# Designing a minibinder for a PIN domain protein

The surface this binder covers is a largely nonpolar patch of strands and loops, bordered by helix ends, a few acidic side chains and the target's N-terminus. The target is a PIN domain-containing protein from Betaproteobacteria, possibly one domain of it, and the binder is a 75-residue helical miniprotein. All structures and effects described here come from computer prediction, not from experiment.

Target: MASALIDASALAALFGRNPIQTQKYDELLALASLEHWALATTWPCVAKACALIAPPGRFALLNWLGKEAIFIFPFEQTALLDFSALMMRHTHPPKDEAGQKGGESEMDLAEASLYRLAVETGVTRIMTLDGLDFARYRLPDGRQFEIL

Starting binder: MEELFEKFREYLSSGGSERELKKLLAKAFVYFMKDQVSEEEIKSFVERVIEEFEKEGRKEEVERIRRFFRRRFGV

Backbone model:
């Protein structure tokens, strides 16, 4: 049985205005249904996806998720400590001189939550439009995300 | 898998809440999301858990457990 994670950008694309992106993820979800993939996302990813799309797509996304189309993993409050550490580790710029700050490649909360879920499940297959961002991340065992 | 099953038994003996069951189901989801468990093995596990809950008269929780695994794993 295959498994995959879905990030905020892919959730938004399903209900966004770009028909090519919508078609891609519709086809991936149809395949996942046919082959009984276990699919998951996180609450921070849902929140970010809602911020990325406007009505009516936003309400369609929420209705679809409310019908339990995919599992939204409910991290405990203490997971915020893990997210903070992950974000700090993955936000350092390539070079830090005298406390230089401000690379734009900062891991955000949604990405940290999905990264943590990947660590918990061992699943590295991911539906995302931000493949370049996820390609830079390394799991603790050295694995990279596999972009679908 | 036996360790996960024992957590469901501990839930039953503790008189657990709906919130605690949701947390346990999330833990089960993480366990079964890995590629190493077949659909048949998941189905067998679910029937074992349901049998224990039915013995304790937990009809509403049985329906929740069946729905969870059906929606998430197709079993």
């Amino acid at each position: 049985m295959a498994s995959a994670l879905i990030d905020a950008s892919a959730l938004a694309a399903l209900f966004g205005r770009n028909p090519i992106q919508t078609q891609k993820y519709d086809e991936l979800l149809a395949l996942a249904s046919l082959e009984h993939w276990a699919l998951a996302t996180t609450w921070p990813c849902v929140a970010k996806a809602c911020a990325l799309i406007a009505p009516p797509g936003r309400f369609a996304l929420l209705n679809w998720l409310g019908k339990e189309a995919i599992f939204i993993f409910p991290f405990e409050q203490t997971a915020l400590l893990d997210f903070s550490a992950l974000m700090m580790r993955h936000t350092h710029p390539p070079k830090d001189e005298a406390g230089q700050k401000g690379g734009e490649s900062e891991m955000d909360l949604a990405e940290a939550s999905l990264y943590r879920l990947a660590v918990e499940t061992g699943v590295t297959r991911i539906m995302t439009l931000d493949g370049l961002d996820f390609a830079r991340y390394r799991l603790p065992d050295g694995r990279q995300f596999e972009i679908l | 898998m036996e360790e996960l099953f024992e957590k469901f038994r501990e839930y039953l003996s503790s008189g657990g809440s709906e919130r605690e069951l949701k947390k346990l189901l999330a833990k089960a989801f993480v366990y079964f999301m890995k590629d190493q468990v077949s659909e048949e093995e998941i189905k067998s596990f679910v029937e074992r858990v349901i049998e224990e809950f039915e013995k304790e008269g937990r009809k509403e929780e049985v329906e929740r457990i069946r729905r969870f695994f059906r929606r998430r794993f197709g079993v």

Each variant is made from, and compared with, the best design so far, called the parent sequence. Residues belong to the binder unless labelled as the target's.

## 1. Arg19→Val/Phe68→Tyr/Arg71→Ile

Consider Arg19→Val/Phe68→Tyr/Arg71→Ile. Relative to the parent sequence, predicted affinity is lowered. Arg19 in helix 2 forms a salt bridge with target Glu76. In helix 4, Phe68 rests on target Phe71, while Arg71 pairs with target Glu68 and hydrogen-bonds to the backbone of target Lys67. The variant cannot be placed reliably. Losing two charge pairs may matter, as may the added hydroxyl.

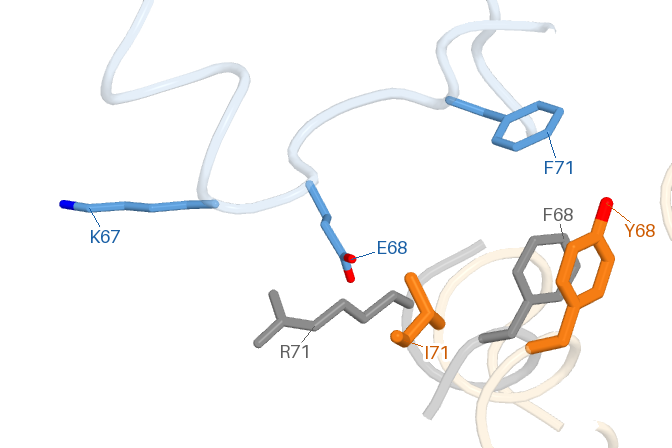
Arg71→Ile and Phe68→Tyr near target Lys67, Glu68 and Phe71, with old side chains gray, new ones orange and target residues blue. The close-ups each come from a single predicted structure, whose polar contacts are dashed; some don't hold up in repeat predictions, and the text doesn't count them.

## 2. Phe29→Ile/Arg72→Leu/Phe73→Ser

Should Phe29→Ile/Arg72→Leu/Phe73→Ser be made, recognition of the target is expected to deteriorate. Phe29 in helix 2 covers target Ala40 and Phe71. In helix 4, Arg72 bonds to target Glu68 and touches target Phe71, and Phe73 lies against target Met1 and Ala38. No dependable arrangement emerges, perhaps because three smaller side chains leave the patch underfilled.

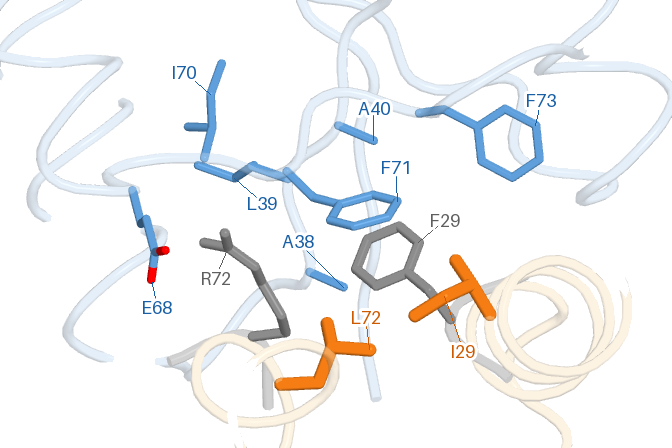
Arg72→Leu and Phe29→Ile with target Ala40, Glu68, Phe71 and their neighbours.

## 3. Ala26→Ile/Val30→Ile/Val37→Ser

The way I see it, Ala26→Ile/Val30→Ile/Val37→Ser is a predicted loss for binding. In helix 2, Ala26 meets target Phe73 and Pro74, and Val30 meets target Phe73, Glu120 and Thr121. Val37, in a loop, only grazes target Met1. The new binding mode is uncertain, but extra bulk on a closely fitting helix face could hold the partners apart.

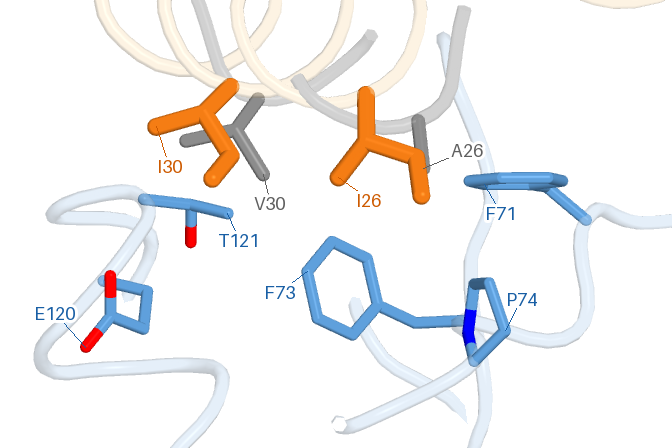
Ala26→Ile and Val30→Ile beside target Phe73, Pro74, Glu120 and Thr121.

## 4. Arg71→Lys

Consider Arg71→Lys. Predicted affinity is essentially neither raised nor lowered. Lysine keeps the hydrogen bond to the backbone of target Lys67 but gives up the salt bridge and packing with target Glu68. That pairing seems dispensable, possibly because Arg67 and Arg72 also engage the same glutamate. The parent sequence keeps its arginine.

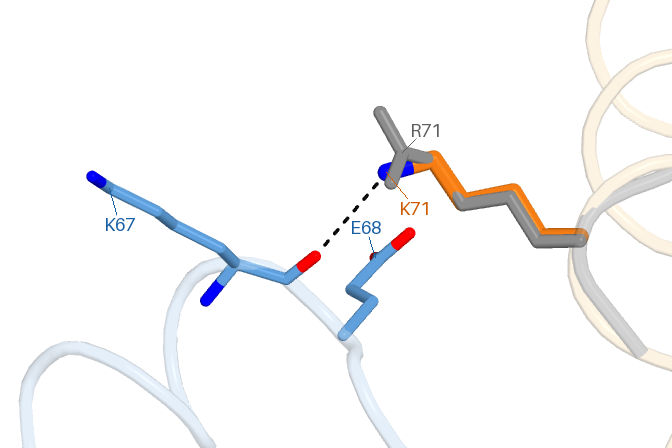
Arg71→Lys beside target Lys67 and Glu68.

## 5. Glu39→Arg/Arg72→Tyr/Phe73→Leu

Should Glu39→Arg/Arg72→Tyr/Phe73→Leu be made, predicted recognition improves greatly. Position 39 in helix 3 exchanges a hydrogen bond to target His36 for packing against it. Tyr72 gives up arginine's polar bonds to target Glu68 and lies across target Glu68, Ile70 and Phe71. Leu73 retains target Met1 but leaves target Ala38, which Phe29 now reaches.

An aromatic ring plausibly suits this nonpolar stretch better than another charge, although no single edit can take the credit. All three enter the parent sequence.

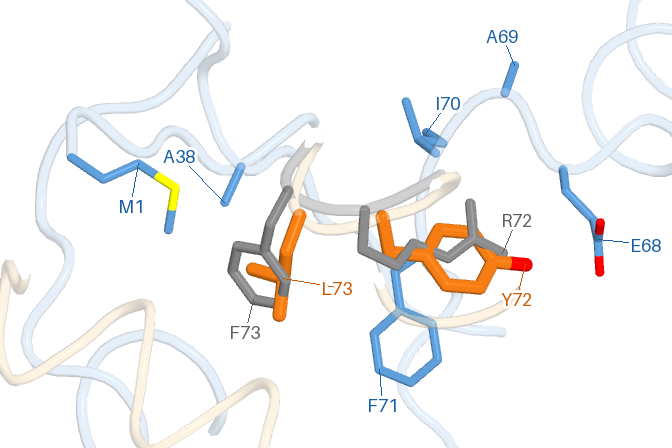
Arg72→Tyr and Phe73→Leu among target Met1, Ala38, Glu68, Ile70 and Phe71.

## 6. Phe32→Ile/Arg67→Lys/Leu73→Lys

As I read it, Phe32→Ile/Arg67→Lys/Leu73→Lys is a large predicted loss for binding. Phe32 in helix 2 brushes target Met1, Leu73 sits against that same methionine, and Arg67 in helix 4 pairs with target Glu68. The variant finds no trustworthy placement. Lys67 preserves its site's charge, so I would look first at Lys73, which brings charge into a greasy contact.

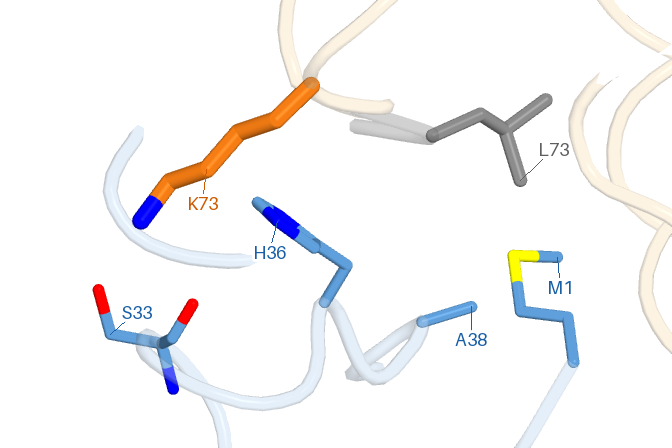
Leu73→Lys, overlaid on the parent's pose, near target Met1, His36 and Ala38.

## 7. Phe68→Val

Consider Phe68→Val on its own. Predicted affinity is sharply lowered. The ring that meets target Phe71 is gone, and the model no longer docks the binder with confidence. In this parent sequence, valine probably leaves too little cover over the target's ring.

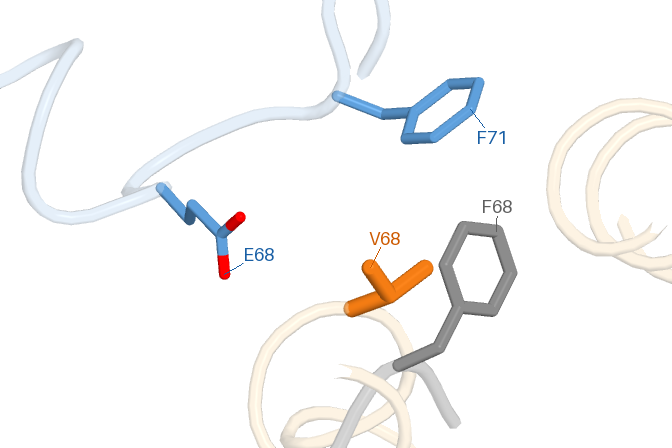
Phe68→Val beside target Glu68 and Phe71.

## 8. Ala26→Asn/Phe68→Ile/Leu73→Tyr

Should Ala26→Asn/Phe68→Ile/Leu73→Tyr be made, modelled recognition deteriorates severely. In the parent sequence, Ala26 nestles against target Phe71 and Pro74, Phe68 also meets target Phe71, and Leu73 meets target Met1. The new contacts cannot be established. Isoleucine may repeat the problem just seen with valine, and asparagine puts a polar amide in a tight nonpolar spot.

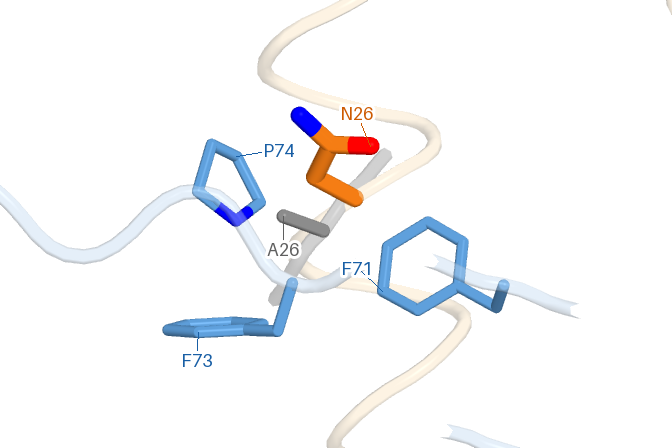
Ala26→Asn facing target Phe71, Phe73 and Pro74.

## 9. Lys22→Tyr/Met33→Asn/Phe68→Val

To my eye, Lys22→Tyr/Met33→Asn/Phe68→Val is a predicted gain for binding. Lys22 in helix 2 has no lasting target contact, whereas Tyr22 lies on target Phe71 and Pro74 and hydrogen-bonds to target Trp43 and the backbone of target Ile72. Further along the helix, Asn33 gives up methionine's contacts with target Ala38 and Ala40, keeps target Thr121 and Val123, and hydrogen-bonds to target Ser3.

The binder shifts: Val68 touches target Phe71, Leu25 joins it there, and Arg71 loses its bond to target Lys67. Valine is costly alone in variant 7, so its companions appear to compensate, perhaps by supplying another ring over target Phe71. All three edits are carried forward.

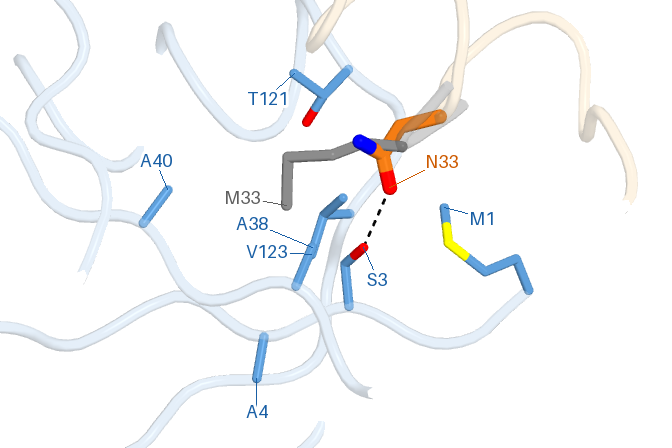
Met33→Asn among target Ser3, Ala38, Ala40, Thr121 and Val123.

## 10. Arg39→Tyr/Arg64→Phe/Tyr72→Phe

Consider Arg39→Tyr/Arg64→Phe/Tyr72→Phe. Predicted affinity falls steeply. Arg39 leans on target His36, Arg64 in helix 4 forms a salt bridge with target Glu68, and Tyr72, in the shifted pose, contacts target Met1 and Ala38. The variant's position is unresolved. Phe64 cannot pair with a carboxylate, but the changes at 39 and 72 may cost something too.

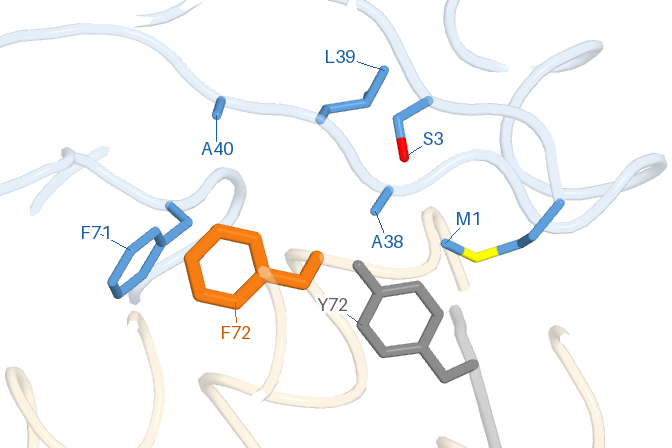
Tyr72→Phe, overlaid on the parent's pose, near target Met1, Ala38 and Phe71.

## 11. Lys23→Gln/Val30→Met/Arg67→Lys

Should Lys23→Gln/Val30→Met/Arg67→Lys be made, recognition is predicted to deteriorate badly. Lys23 in helix 2 pairs with target Glu76, Val30 fits against target Phe73, and Arg67 pairs with target Glu68. No convincing complex results. Glutamine removes a charge, and methionine may crowd position 30. Lys67 appears in a second setback, again without being tested alone.

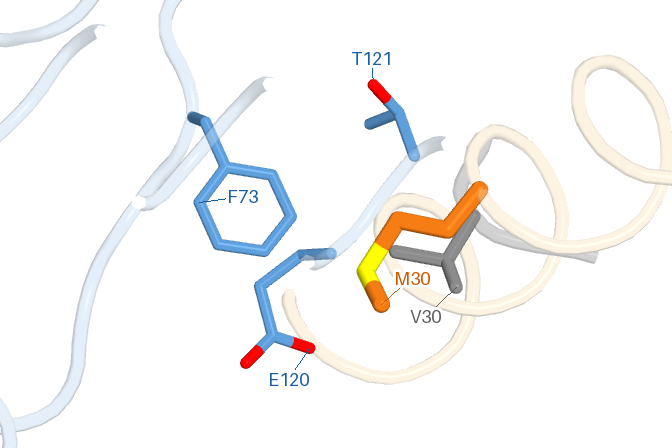
Val30→Met beside target Phe73, Glu120 and Thr121.

## 12. Gln36→Asn

The way I see it, Gln36→Asn is a gain in predicted binding. Gln36, in the loop after helix 2, makes no persistent contact with the target. Asn36, one methylene shorter, hydrogen-bonds to the backbone of target Met1, and Phe29 now reaches that residue too. The shorter amide probably helps secure the target's N-terminus.

Tyr22 trades its contacts with target Trp43, Ile72 and Pro74 for a hydrogen bond to target Glu68, while Glu18 comes close to that like charge. Asn36 joins the parent sequence.

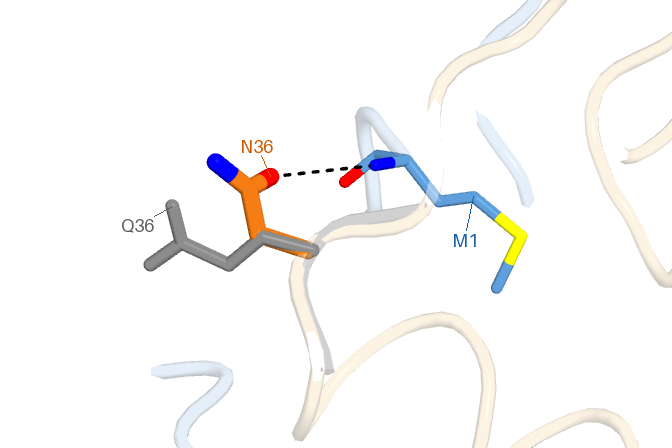
Gln36→Asn next to target Met1.

## 13. Tyr22→Arg/Val30→Arg/Arg67→Tyr

Consider Tyr22→Arg/Val30→Arg/Arg67→Tyr. Modelled affinity is greatly lowered. Tyr22 covers target Phe71 and bonds to target Glu68, Val30 touches target Phe73 and Thr121, and Arg67 makes a salt bridge to target Glu68. The variant has no well-defined docking. Plausibly it suffers from putting long charged side chains at two packing sites while removing a charge pair.

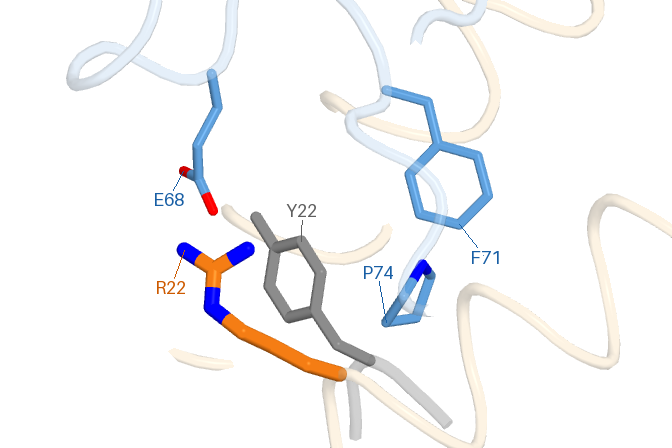
Tyr22→Arg, overlaid on the parent's pose, near target Glu68, Phe71 and Pro74.

## 14. Tyr72→Glu

Should Tyr72→Glu be made, predicted recognition deteriorates sharply. Tyr72 again spans target Glu68, Ile70 and Phe71 in this parent sequence, but Glu72 touches only target Met1. The binder moves, separating Tyr22 from target Glu68 and Phe29 from target Phe73. This single edit shows that position 72 matters: glutamate lacks the ring's broad surface and may also be repelled by target Glu68.

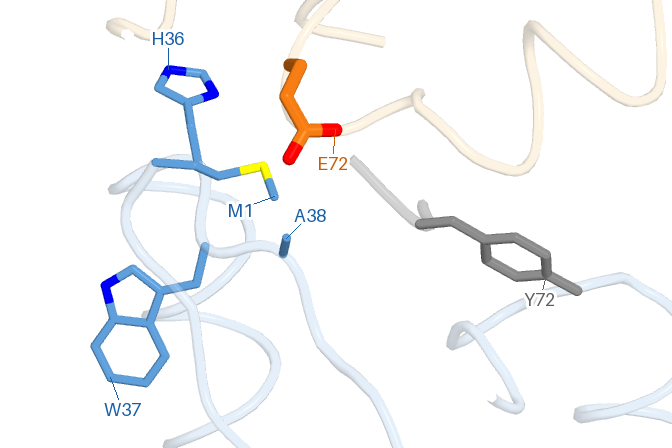
Tyr72→Glu, with the old binder overlaid on the new pose, near target Met1, His36, Trp37 and Ala38.

## 15. Asn36→Gly/Arg64→Glu/Tyr72→Lys

As I read it, Asn36→Gly/Arg64→Glu/Tyr72→Lys is a heavy predicted loss for binding. Glycine lacks the amide that reaches target Met1, Glu64 reverses a charge paired with target Glu68, and Lys72 removes the ring from target Ile70 and Phe71. The model cannot settle on a placement, and any of the three could be responsible.

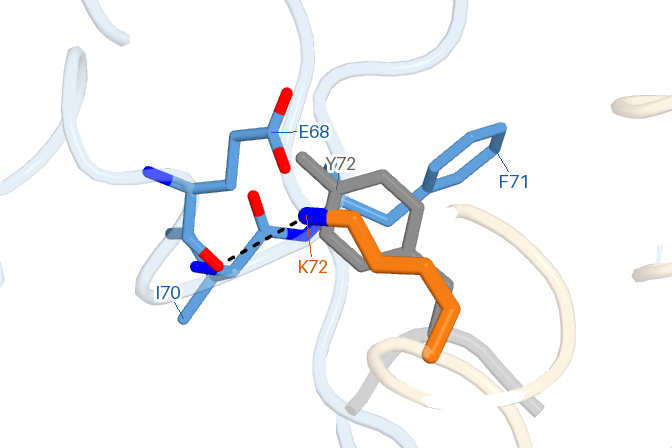
Tyr72→Lys beside target Glu68, Ile70 and Phe71.

## 16. Asn33→Gln/Asp35→Arg/Tyr72→Lys

Consider Asn33→Gln/Asp35→Arg/Tyr72→Lys. Predicted affinity is much lower. Asn33 bonds to target Ser3 amid target Met1, Thr121 and Val123, while Asp35 in helix 2 has no regular partner on the target. The resulting geometry is unreliable. Glutamine may be too long for its site, and the second setback with Lys72 fits a need for the ring there.

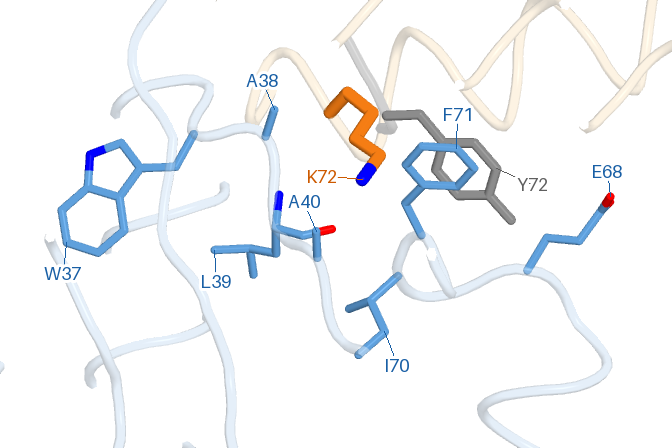
Tyr72→Lys, overlaid on the parent's pose, near target Ala38, Glu68, Ile70 and Phe71.

## 17. Asn33→His

Should Asn33→His be made, recognition is expected to deteriorate greatly. Histidine keeps the hydrogen bond to target Ser3 and the contacts with target Thr121 and Val123, but both it and Phe29 lose target Met1. Tyr22 leaves target Glu68 and returns to target Trp43, Ile72 and Pro74. The bulkier ring may disturb the fit around the N-terminus, though these contacts do not fully explain so large a drop.

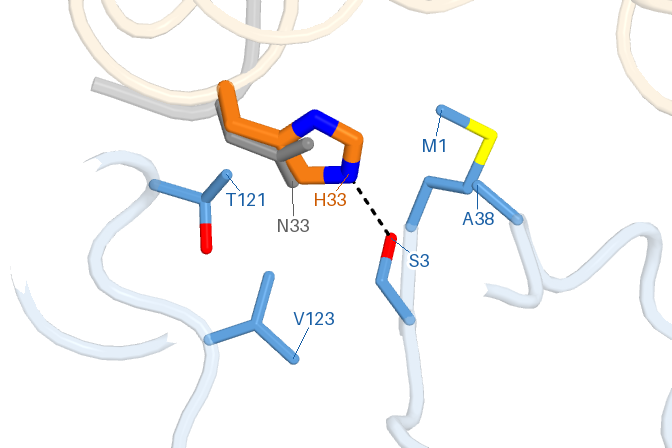
Asn33→His among target Met1, Ser3, Thr121 and Val123.

## The best design and what this target wants

Variant 12 is the best design, with a confidently modelled interface and far better predicted binding than the start. It carries Lys22→Tyr/Met33→Asn/Gln36→Asn/Glu39→Arg/Phe68→Val/Arg72→Tyr/Phe73→Leu.

Final binder: MEELFEKFREYLSSGGSERELYKLLAKAFVYFNKDNVSREEIKSFVERVIEEFEKEGRKEEVERIRRVFRRYLGV

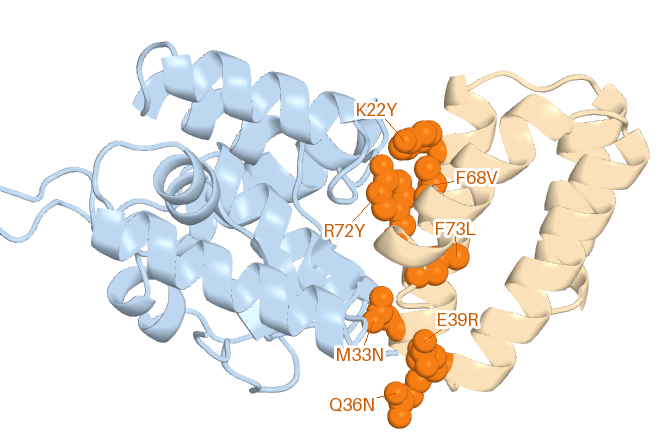
The final complex, with the target pale blue, the binder pale orange and side chains that differ from the start as orange spheres.

The predictions favor aromatic cover over target Phe71, supplied by Tyr22, Phe29 and Tyr72 with help from Leu25. Phe29 also reaches target Met1, Ala40, Phe73 and Thr121. Small nonpolar Ala26 and Val30 fit against target Phe73, and every variant enlarging them fares worse, though always alongside other edits.

Near the target's N-terminus, the predictions favor short amides: Asn33 bonds to target Ser3, and Asn36 to the backbone of target Met1. At the edges, Arg64 and Arg67 pair with target Glu68, Arg71 bonds to the nearby target backbone, and Arg39 meets target His36.

The clearest things to avoid, because each is tested alone, are glutamate at 72, histidine at 33, and shrinking Phe68 without compensating changes. Combined edits also argue, less firmly, against charges at the packing positions 22, 30 and 73, and against removing the arginines at 64 and 67.